The target is the flagellar motor switch protein FliG C-terminal domain-containing protein from the Microgenomates group.

Target sequence: MKKYFYSHLITLDILETELDTLILSKEEKKELLDLAHQSIHHTVVDAILSHLSDEDKEIFLRLLAEGNHDKVWEHLNEKTDKIEDKIIEAAEEIKKQLHSDIKKIKGK

Starting minibinder sequence: SSSSSYSERKELYYLRFTALLYFAIRRDKKKKKPSKIDVADFFIEFIENNPSEGLEEVLEWLKELRKEAEKEGISKEDIFKKILKEIKEEMKKQ

Backbone model:
Amino acid sequence: MKKYFYSHLITLDILETELDTLILSKEEKKELLDLAHQSIHHTVVDAILSHLSDEDKEIFLRLLAEGNHDKVWEHLNEKTDKIEDKIIEAAEEIKKQLHSDIKKIKGK
Amino acid sequence: SSSSSYSERKELYYLRFTALLYFAIRRDKKKKKPSKIDVADFFIEFIENNPSEGLEEVLEWLKELRKEAEKEGISKEDIFKKILKEIKEEMKKQ
Repeated sequence: MKKYFYSHLITLDILETELDTLILSKEEKKELLDLAHQSIHHTVVDAILSHLSDEDKEIFLRLLAEGNHDKVWEHLNEKTDKIEDKIIEAAEEIKKQLHSDIKKIKGK
Repeated sequence: SSSSSYSERKELYYLRFTALLYFAIRRDKKKKKPSKIDVADFFIEFIENNPSEGLEEVLEWLKELRKEAEKEGISKEDIFKKILKEIKEEMKKQ
């Protein structure tokens, strides 16, 4: 597994602690964390795309697929103001939603 | 992969997260494994009670699949299997 270009900005420690309050097999916990990572990743990318022109979206997606994190950051910092804050905000919103969903389903 | 695919894929990963979470919590709480029919109805009910911009299309898609399966005589359990298969196929497209 490779870290995403934004991985240093994001932690799932709180979500993992909440999952530890459930009776889960090792495999179930791993799958839930993997799905949370994927949900966060796609949410973050979707948010980034919402701040880019169509031309810059295409460039971003190509750089993302190539896996060159430095070039991704260079592109985003050139084209979008405060992109790190926007990434953090998008990730926190989806993490908050995931945490809220755990509570809702536990209450049912 | 287009920009719209990321919006759709976030919803699919979110749905799989809630499905697995539902299975785990319901198994624990009731000491029983929930049926796949219960899970399909849970998805529809959950989305109807928690609407969001990205889930309206998913909800209509789920209802259409259920309607098509009922017309063809497919059980609710088979509708759930069809939904999971479609979600897995959408996840492969990236």

All structures and binding outcomes here are computed predictions, and none has been measured.

Round 1 introduces p.Phe17Leu and p.Leu21Lys into the binder's first helix, and the pair is predicted to hurt binding. Neither the starting design nor the variant can be placed reliably on the target, so no contacts explain the difference. The starting design is retained.

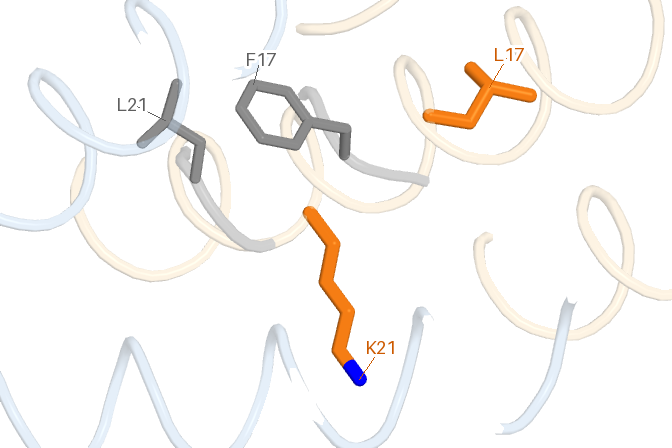
The old binder is laid onto the new pose for p.Phe17Leu and p.Leu21Lys, with old side chains gray and new ones orange; target residues, blue in close-ups, are too distant to appear here. The close-ups each come from a single predicted structure, whose polar contacts are dashed; only those that persist from model to model count as bonds in the text.

Round 2 makes p.Lys10Ala and p.Tyr14Arg in the same helix. Relative to the starting design, the pair is predicted to favor complex formation strongly. A defined pose emerges in which binder Ala10 makes a backbone hydrogen bond to target Ser39 and rests against His42 and Thr43. Binder Arg14 hydrogen-bonds to target Gln97 and forms a salt bridge with Asp101. Plausibly, the small alanine lets the helix approach while the arginine supplies a complementary charge, although their contributions cannot be separated. Both substitutions are carried forward.

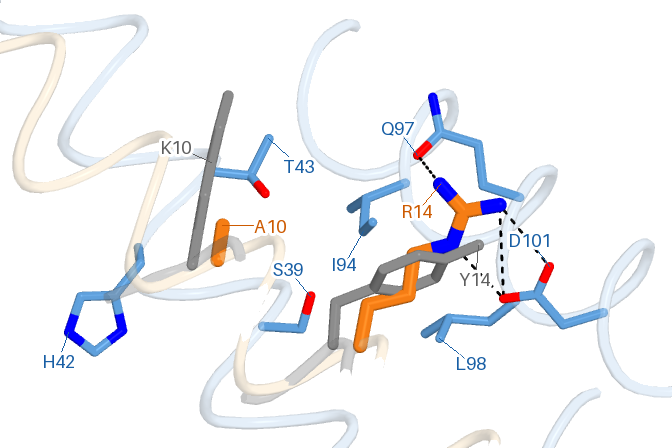
Substitutions p.Lys10Ala and p.Tyr14Arg are shown with target Ser39, His42, Thr43, Gln97 and Asp101.

In round 3, the variant bearing p.Glu11Asp, p.Phe42Leu and p.Glu45Asp is predicted to bind about as well as the best design so far. Binder position 42, in the second helix, loses its contact with target Ile105, while the two acidic positions have little or no contact to lose. All three appear peripheral, and the variant is set aside.

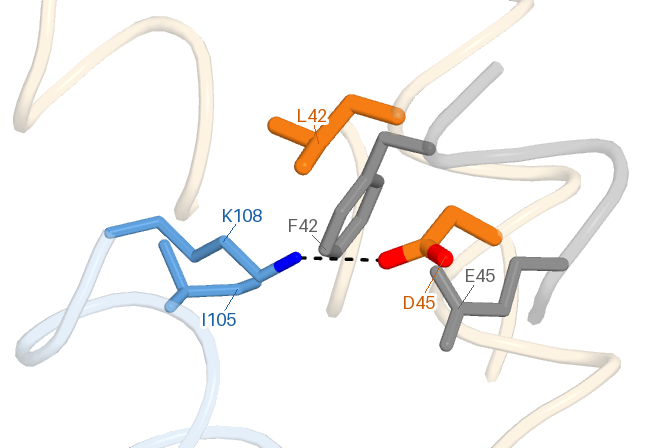
Substitutions p.Phe42Leu and p.Glu45Asp are shown with target Ile105 and Lys108.

Round 4 combines p.Arg16Val, p.Leu20Phe and p.Phe42Leu, which seem not to matter for predicted binding. Binder Val16 still meets target Leu35, and binder Phe20 extends the leucine's footprint from target Glu31 and Leu32 to Glu28 and Leu35. Binder Lys88 gains a salt bridge to target Glu31, while position 42 again releases target Ile105. The added contacts bring no net advantage, and nothing is kept.

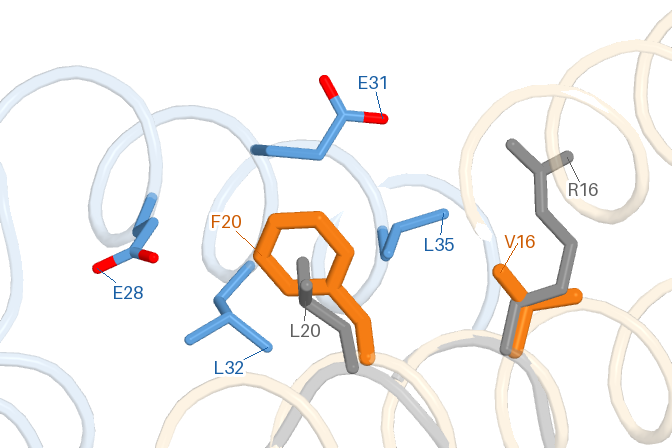
Target Glu28, Glu31, Leu32 and Leu35 are drawn beside p.Leu20Phe and p.Arg16Val.

Round 5 tests p.Arg16Tyr, p.Leu21Val and p.Tyr22Met, which leave modelled complex formation essentially unaffected relative to the best design so far. Each position keeps its target partners: Leu35 for binder 16, Leu32, Ile102 and Ile105 for binder 21, and Ile105 for binder 22. These nonpolar contacts apparently tolerate several side-chain shapes. The substitutions are not adopted.

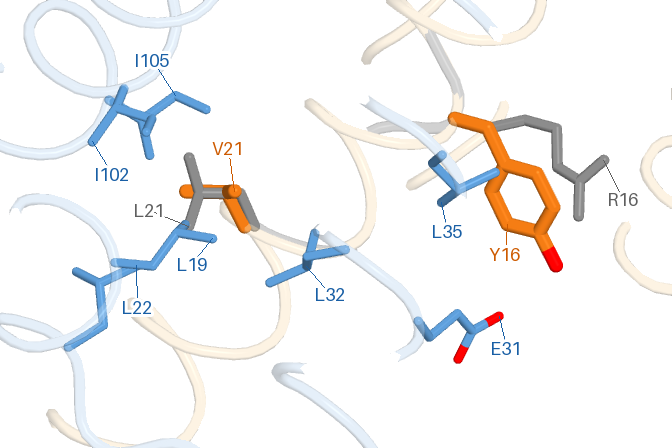
Substitutions p.Leu21Val and p.Arg16Tyr appear with target residues including Leu32, Leu35, Ile102 and Ile105.

The round 6 variant, with p.Phe17Ile and p.Phe42Tyr, is predicted to bind more weakly than the best design so far and is discarded. Binder Phe17 occupies a hydrophobic patch formed by target Leu32, Leu35, Ala36, Leu98 and Ile102, and the shorter isoleucine no longer reaches Ile102. Since binder Tyr42 preserves the contact with target Ile105, incomplete filling of this patch is the likelier cause.

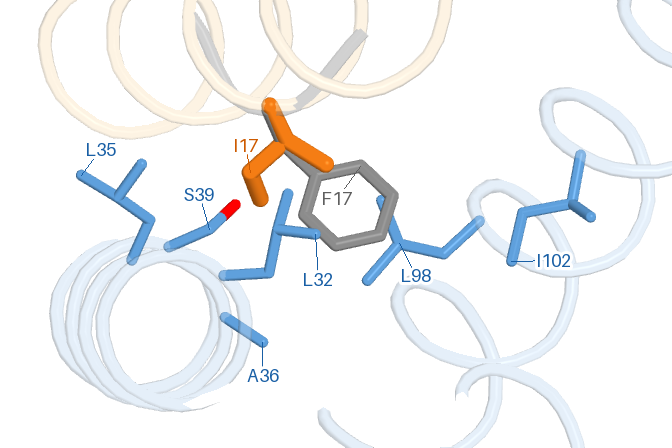
Substitution p.Phe17Ile is shown among target Leu32, Leu35, Ala36, Ser39, Leu98 and Ile102.

Round 7 introduces p.Tyr6Phe, p.Arg14Lys and p.Arg16Met, with no evident effect on predicted binding. Binder Phe6 covers the same target residues as the tyrosine (His42, Val45, Asp46, Leu49 and Leu61), suggesting that the hydroxyl is dispensable. Binder Lys14 retains the hydrogen bond to target Gln97 but loses the salt bridge to Asp101, while binder Lys88 gains one to target Glu31. A long cationic residue at position 14 may therefore suffice in this setting. The variant is not kept.

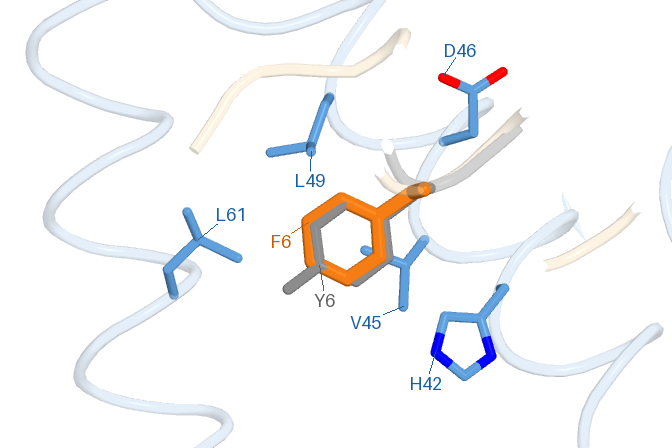
Substitution p.Tyr6Phe is shown with target His42, Val45, Asp46, Leu49 and Leu61.

Round 8 makes p.Tyr6Ser and p.Arg14Thr. Relative to the best design so far, they are predicted to disfavor complex formation severely, and both are dropped. No dependable pose remains. The short hydroxyl-bearing side chains may fail to reach target His42 and Asp46 from position 6, or target Gln97 and Asp101 from position 14, but either loss could dominate.

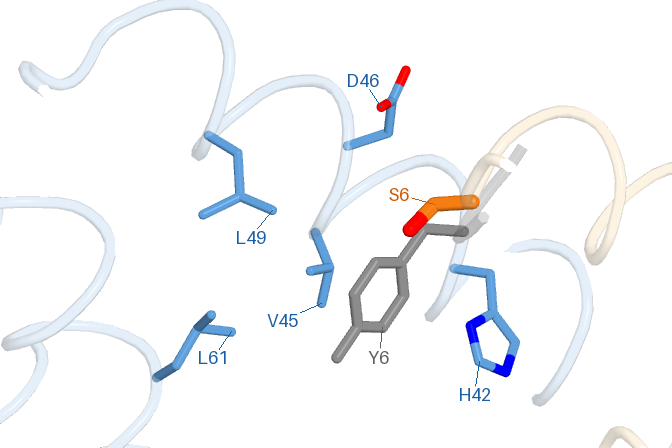
Target His42, Val45, Asp46, Leu49 and Leu61 are drawn around p.Tyr6Ser.

In round 9, the variant with p.Phe17Gln, p.Arg26Met and p.Arg27Lys is expected to bind far more weakly than the best design so far and is rejected. Its placement becomes uncertain. Glutamine would put a polar amide into the hydrophobic patch held by binder Phe17, which is a plausible cause. However, binder Arg27 also has contacts at stake, namely a hydrogen bond to the backbone of target Ile23 and a salt bridge to Glu28. Binder Arg26 has no persistent partner.

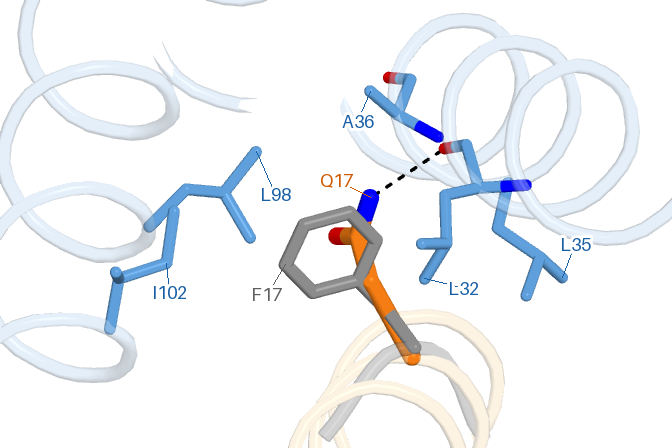
Substitution p.Phe17Gln appears with target Leu32, Leu35, Ala36, Leu98 and Ile102.

Round 10 brings p.Glu11Phe, p.Glu45Ser and p.Phe46Trp, which seem immaterial to predicted binding. Binder Trp46 hydrogen-bonds to target Asp101, which the phenylalanine, lacking a side-chain donor, only grazes. Binder Phe11 and Ser45 stay clear of the target. The new bond may add little because that aspartate already has partners in the binder's first helix, and the substitutions are left behind.

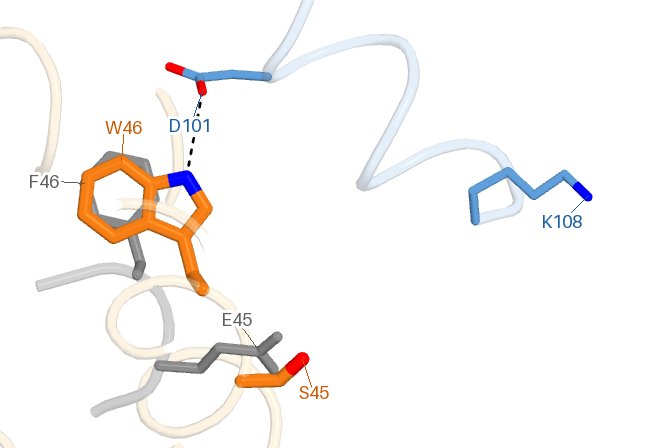
Substitutions p.Phe46Trp and p.Glu45Ser are shown with target Asp101 and Lys108.

Round 11 tests p.Arg9Lys, p.Ala10Phe and p.Leu20Tyr, which are predicted to disfavor complex formation relative to the best design so far and are not retained. Binder Lys9 stays on target His42, and binder Tyr20 adds target Glu28 to its neighbors. Binder Phe10 touches target Ser39 and Ile94 but forfeits the alanine's backbone hydrogen bond and its contacts with target His42 and Thr43. A bulky ring at this close approach probably displaces the helix, although the round does not isolate it.

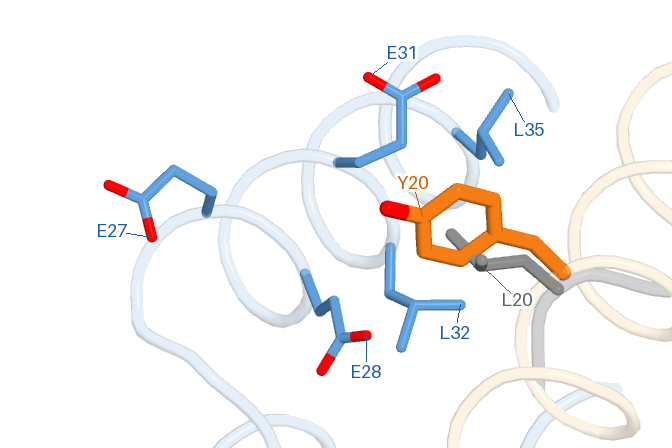
Substitution p.Leu20Tyr is shown with target Glu27, Glu28, Glu31, Leu32 and Leu35.

The round 12 variant carries p.Arg9Tyr and p.Phe17Asp, and its computed binding is much weaker than that of the best design so far. It has no reliable pose and is discarded. Burying a carboxylate among the target's leucines would be costly, in keeping with the earlier losses involving position 17. Replacing binder Arg9, which lies against target His42, may also contribute.

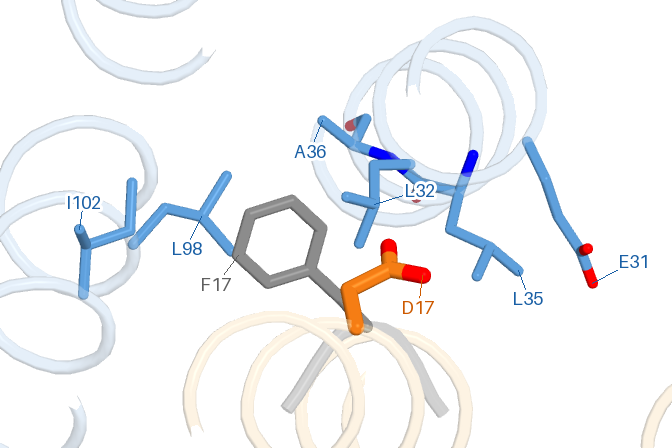
The p.Phe17Asp variant is laid onto the earlier design's pose, with target Glu31, Leu32, Leu35, Ala36, Leu98 and Ile102.

Round 13 pairs p.Arg9Lys with p.Ala24Trp, and predicted binding seems indifferent to them. Where binder Ala24 only brushes the target, tryptophan spreads over target Leu24, Glu28, Glu31 and Leu32. Binder Leu20 meanwhile loses target Leu32, so the ring may largely exchange one contact for another. Neither substitution is kept.

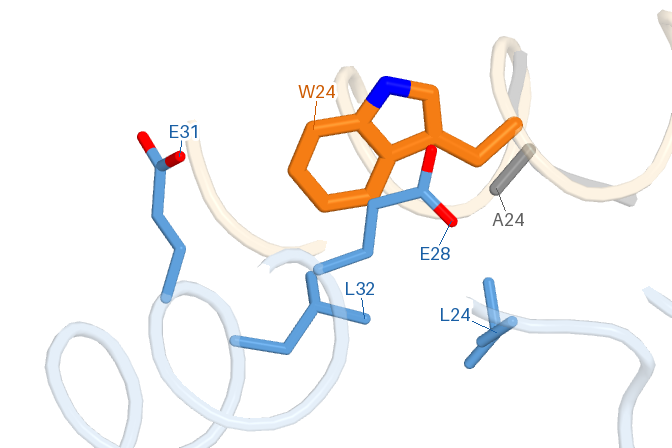
Target Leu24, Glu28, Glu31 and Leu32 are drawn beside p.Ala24Trp.

Round 14 makes p.Tyr13Ala, p.Leu21Met and p.Phe42Met. Relative to the best design so far, they leave predicted complex formation about the same and are not adopted. Binder Ala13 keeps target Gln38 and Ser39 but gives up Leu35 and His42. The flexible binder Met21 gains target Leu19 and Leu22, while both methionines lack their predecessors' contact with target Ile105. Gains and losses may cancel here.

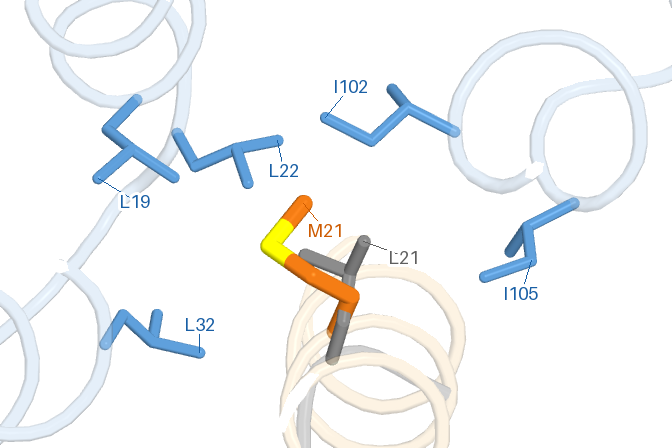
Substitution p.Leu21Met appears with target Leu19, Leu22, Leu32, Ile102 and Ile105.

In round 15, the variant with p.Tyr6Asn, p.Glu11Tyr and p.Ile25Glu is predicted to bind more tightly than the best design so far. Binder Asn6 relinquishes target Leu49 and Leu61 but stays against His42, Val45 and Asp46, and it gains a hydrogen bond to His42. Binder Tyr11 makes no lasting contact, and binder Glu25 keeps target Ile105 while losing Leu22. The hydrogen bond is an attractive explanation, although the substitutions are not separated. All three are carried forward.

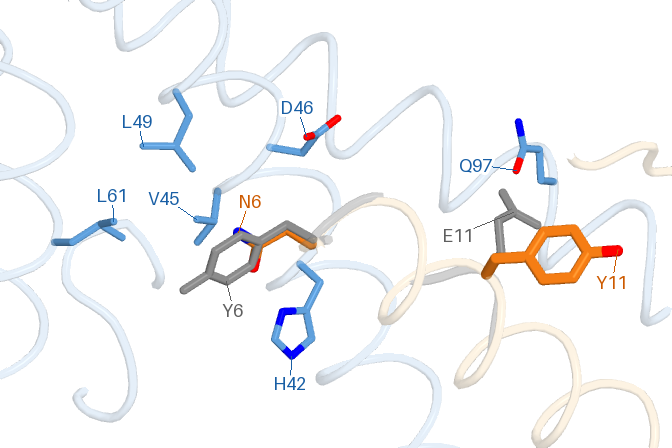
Substitutions p.Tyr6Asn and p.Glu11Tyr are shown with target His42, Val45, Asp46, Leu49, Leu61 and Gln97.

Round 16 applies p.Leu21Lys and p.Glu25His to this new design, and they seem to hurt predicted binding greatly. The binder can no longer be positioned with confidence. Lysine would bring a charge to where binder Leu21 meets target Leu32, Ile102 and Ile105, which is probably more disruptive than the exchange of polar residues at position 25. Both are rejected.

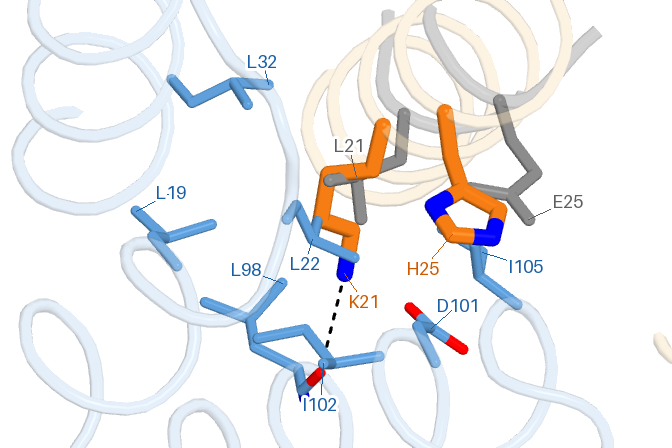
Substitutions p.Leu21Lys and p.Glu25His appear with target residues including Leu22, Leu32, Ile102 and Ile105.

Round 17 introduces p.Arg9Lys, p.Thr18Asn and p.Leu21Met. Relative to the best design so far, they are predicted to favor complex formation, and all are carried forward. Binder Lys9 keeps target His42, and binder Asn18 preserves the threonine's hydrogen bond to target Asp101 while losing Ile105. Binder Met21 retains the leucine's partners and adds target Leu22 and Asp101, and binder Phe17 now reaches target Leu19. Fuller hydrophobic packing may underlie the gain, but Met21 also belongs to the neutral combination of round 14, so any benefit seems to depend on context.

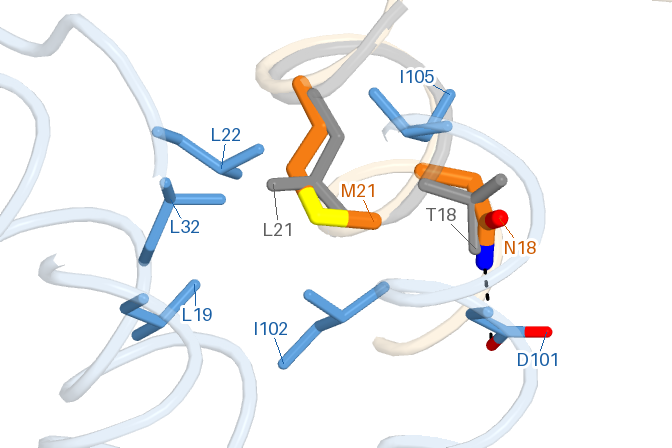
Substitutions p.Leu21Met and p.Thr18Asn are shown with target Leu19, Leu22, Leu32, Asp101, Ile102 and Ile105.

The round 18 variant has the loop substitutions p.Ser3Gln and p.Pro34Gln, and it is predicted to bind more weakly than the best design so far. Binder Gln3 gains a contact with target Ser50, while position 34 has no stable contact with either side chain. The contacts do not explain the decline, and the variant is dropped.

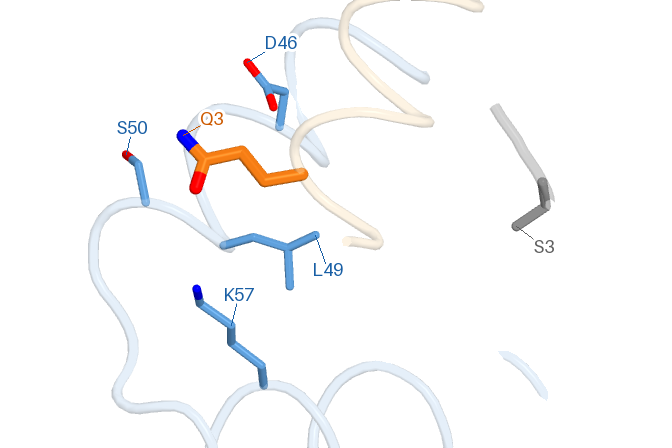
The old binder is laid onto the new pose for p.Ser3Gln, with target Asp46, Leu49, Ser50 and Lys57.

Round 19 combines p.Ser3Gln, p.Asn6Tyr and p.Ser7Arg, which seem to make no difference to predicted binding. Binder Gln3 now hydrogen-bonds to target Lys57, and binder Arg7 forms a salt bridge with target Asp46, which the serine scarcely reaches. Binder Tyr6 recovers target Leu49 and Leu61 but loses the hydrogen bond to His42. These changes may offset one another, and none is kept.

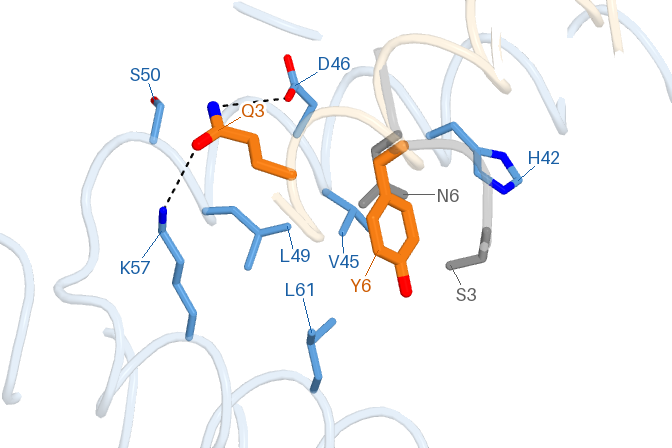
Substitutions p.Asn6Tyr and p.Ser3Gln appear with target residues including His42, Asp46, Leu49, Lys57 and Leu61.

The best design overall is that of round 17, which carries p.Tyr6Asn, p.Arg9Lys, p.Lys10Ala, p.Glu11Tyr, p.Tyr14Arg, p.Thr18Asn, p.Leu21Met and p.Ile25Glu. It is predicted to bind far better than the starting design, although its interface is modelled with only moderate confidence.

Final sequence: SSSSSNSEKAYLYRLRFNALMYFAERRDKKKKKPSKIDVADFFIEFIENNPSEGLEEVLEWLKELRKEAEKEGISKEDIFKKILKEIKEEMKKQ

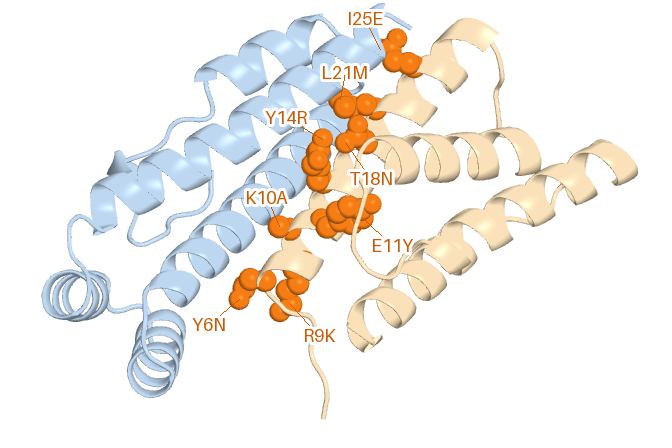
The whole final complex is shown with the target pale blue, the binder pale orange and the side chains that differ from the start as orange spheres.

The predictions favor a binder whose first helix carries the interface, with a hydrophobic core beside a set of polar contacts. Binder position 17 does best with phenylalanine, which spans the patch around target Leu32, Leu35, Leu98 and Ile102. Position 21 suits a nonpolar side chain against target Leu32, Ile102 and Ile105, with methionine in the best design and leucine or valine tolerated. Position 10 favors a small residue beside target Ser39 and His42, and position 14 a long cationic one toward target Gln97 and Asp101. Asparagines at binder positions 6 and 18 supply hydrogen bonds to target His42 and Asp101, respectively, although an aromatic ring also serves at 6 and threonine at 18.

The predictions disfavor combinations that put a smaller or polar residue at binder position 17, lysine at 21, bulk at 10, or short hydroxyl side chains at both 6 and 14. Because every round changes several residues, these preferences remain inferences. Binder positions 16 and 42 appear permissive, and variants with extra contacts from positions 7, 20, 24 or 46 show no predicted gain, so enlarging the rim of the interface seems less useful than matching the shape and chemistry of its center.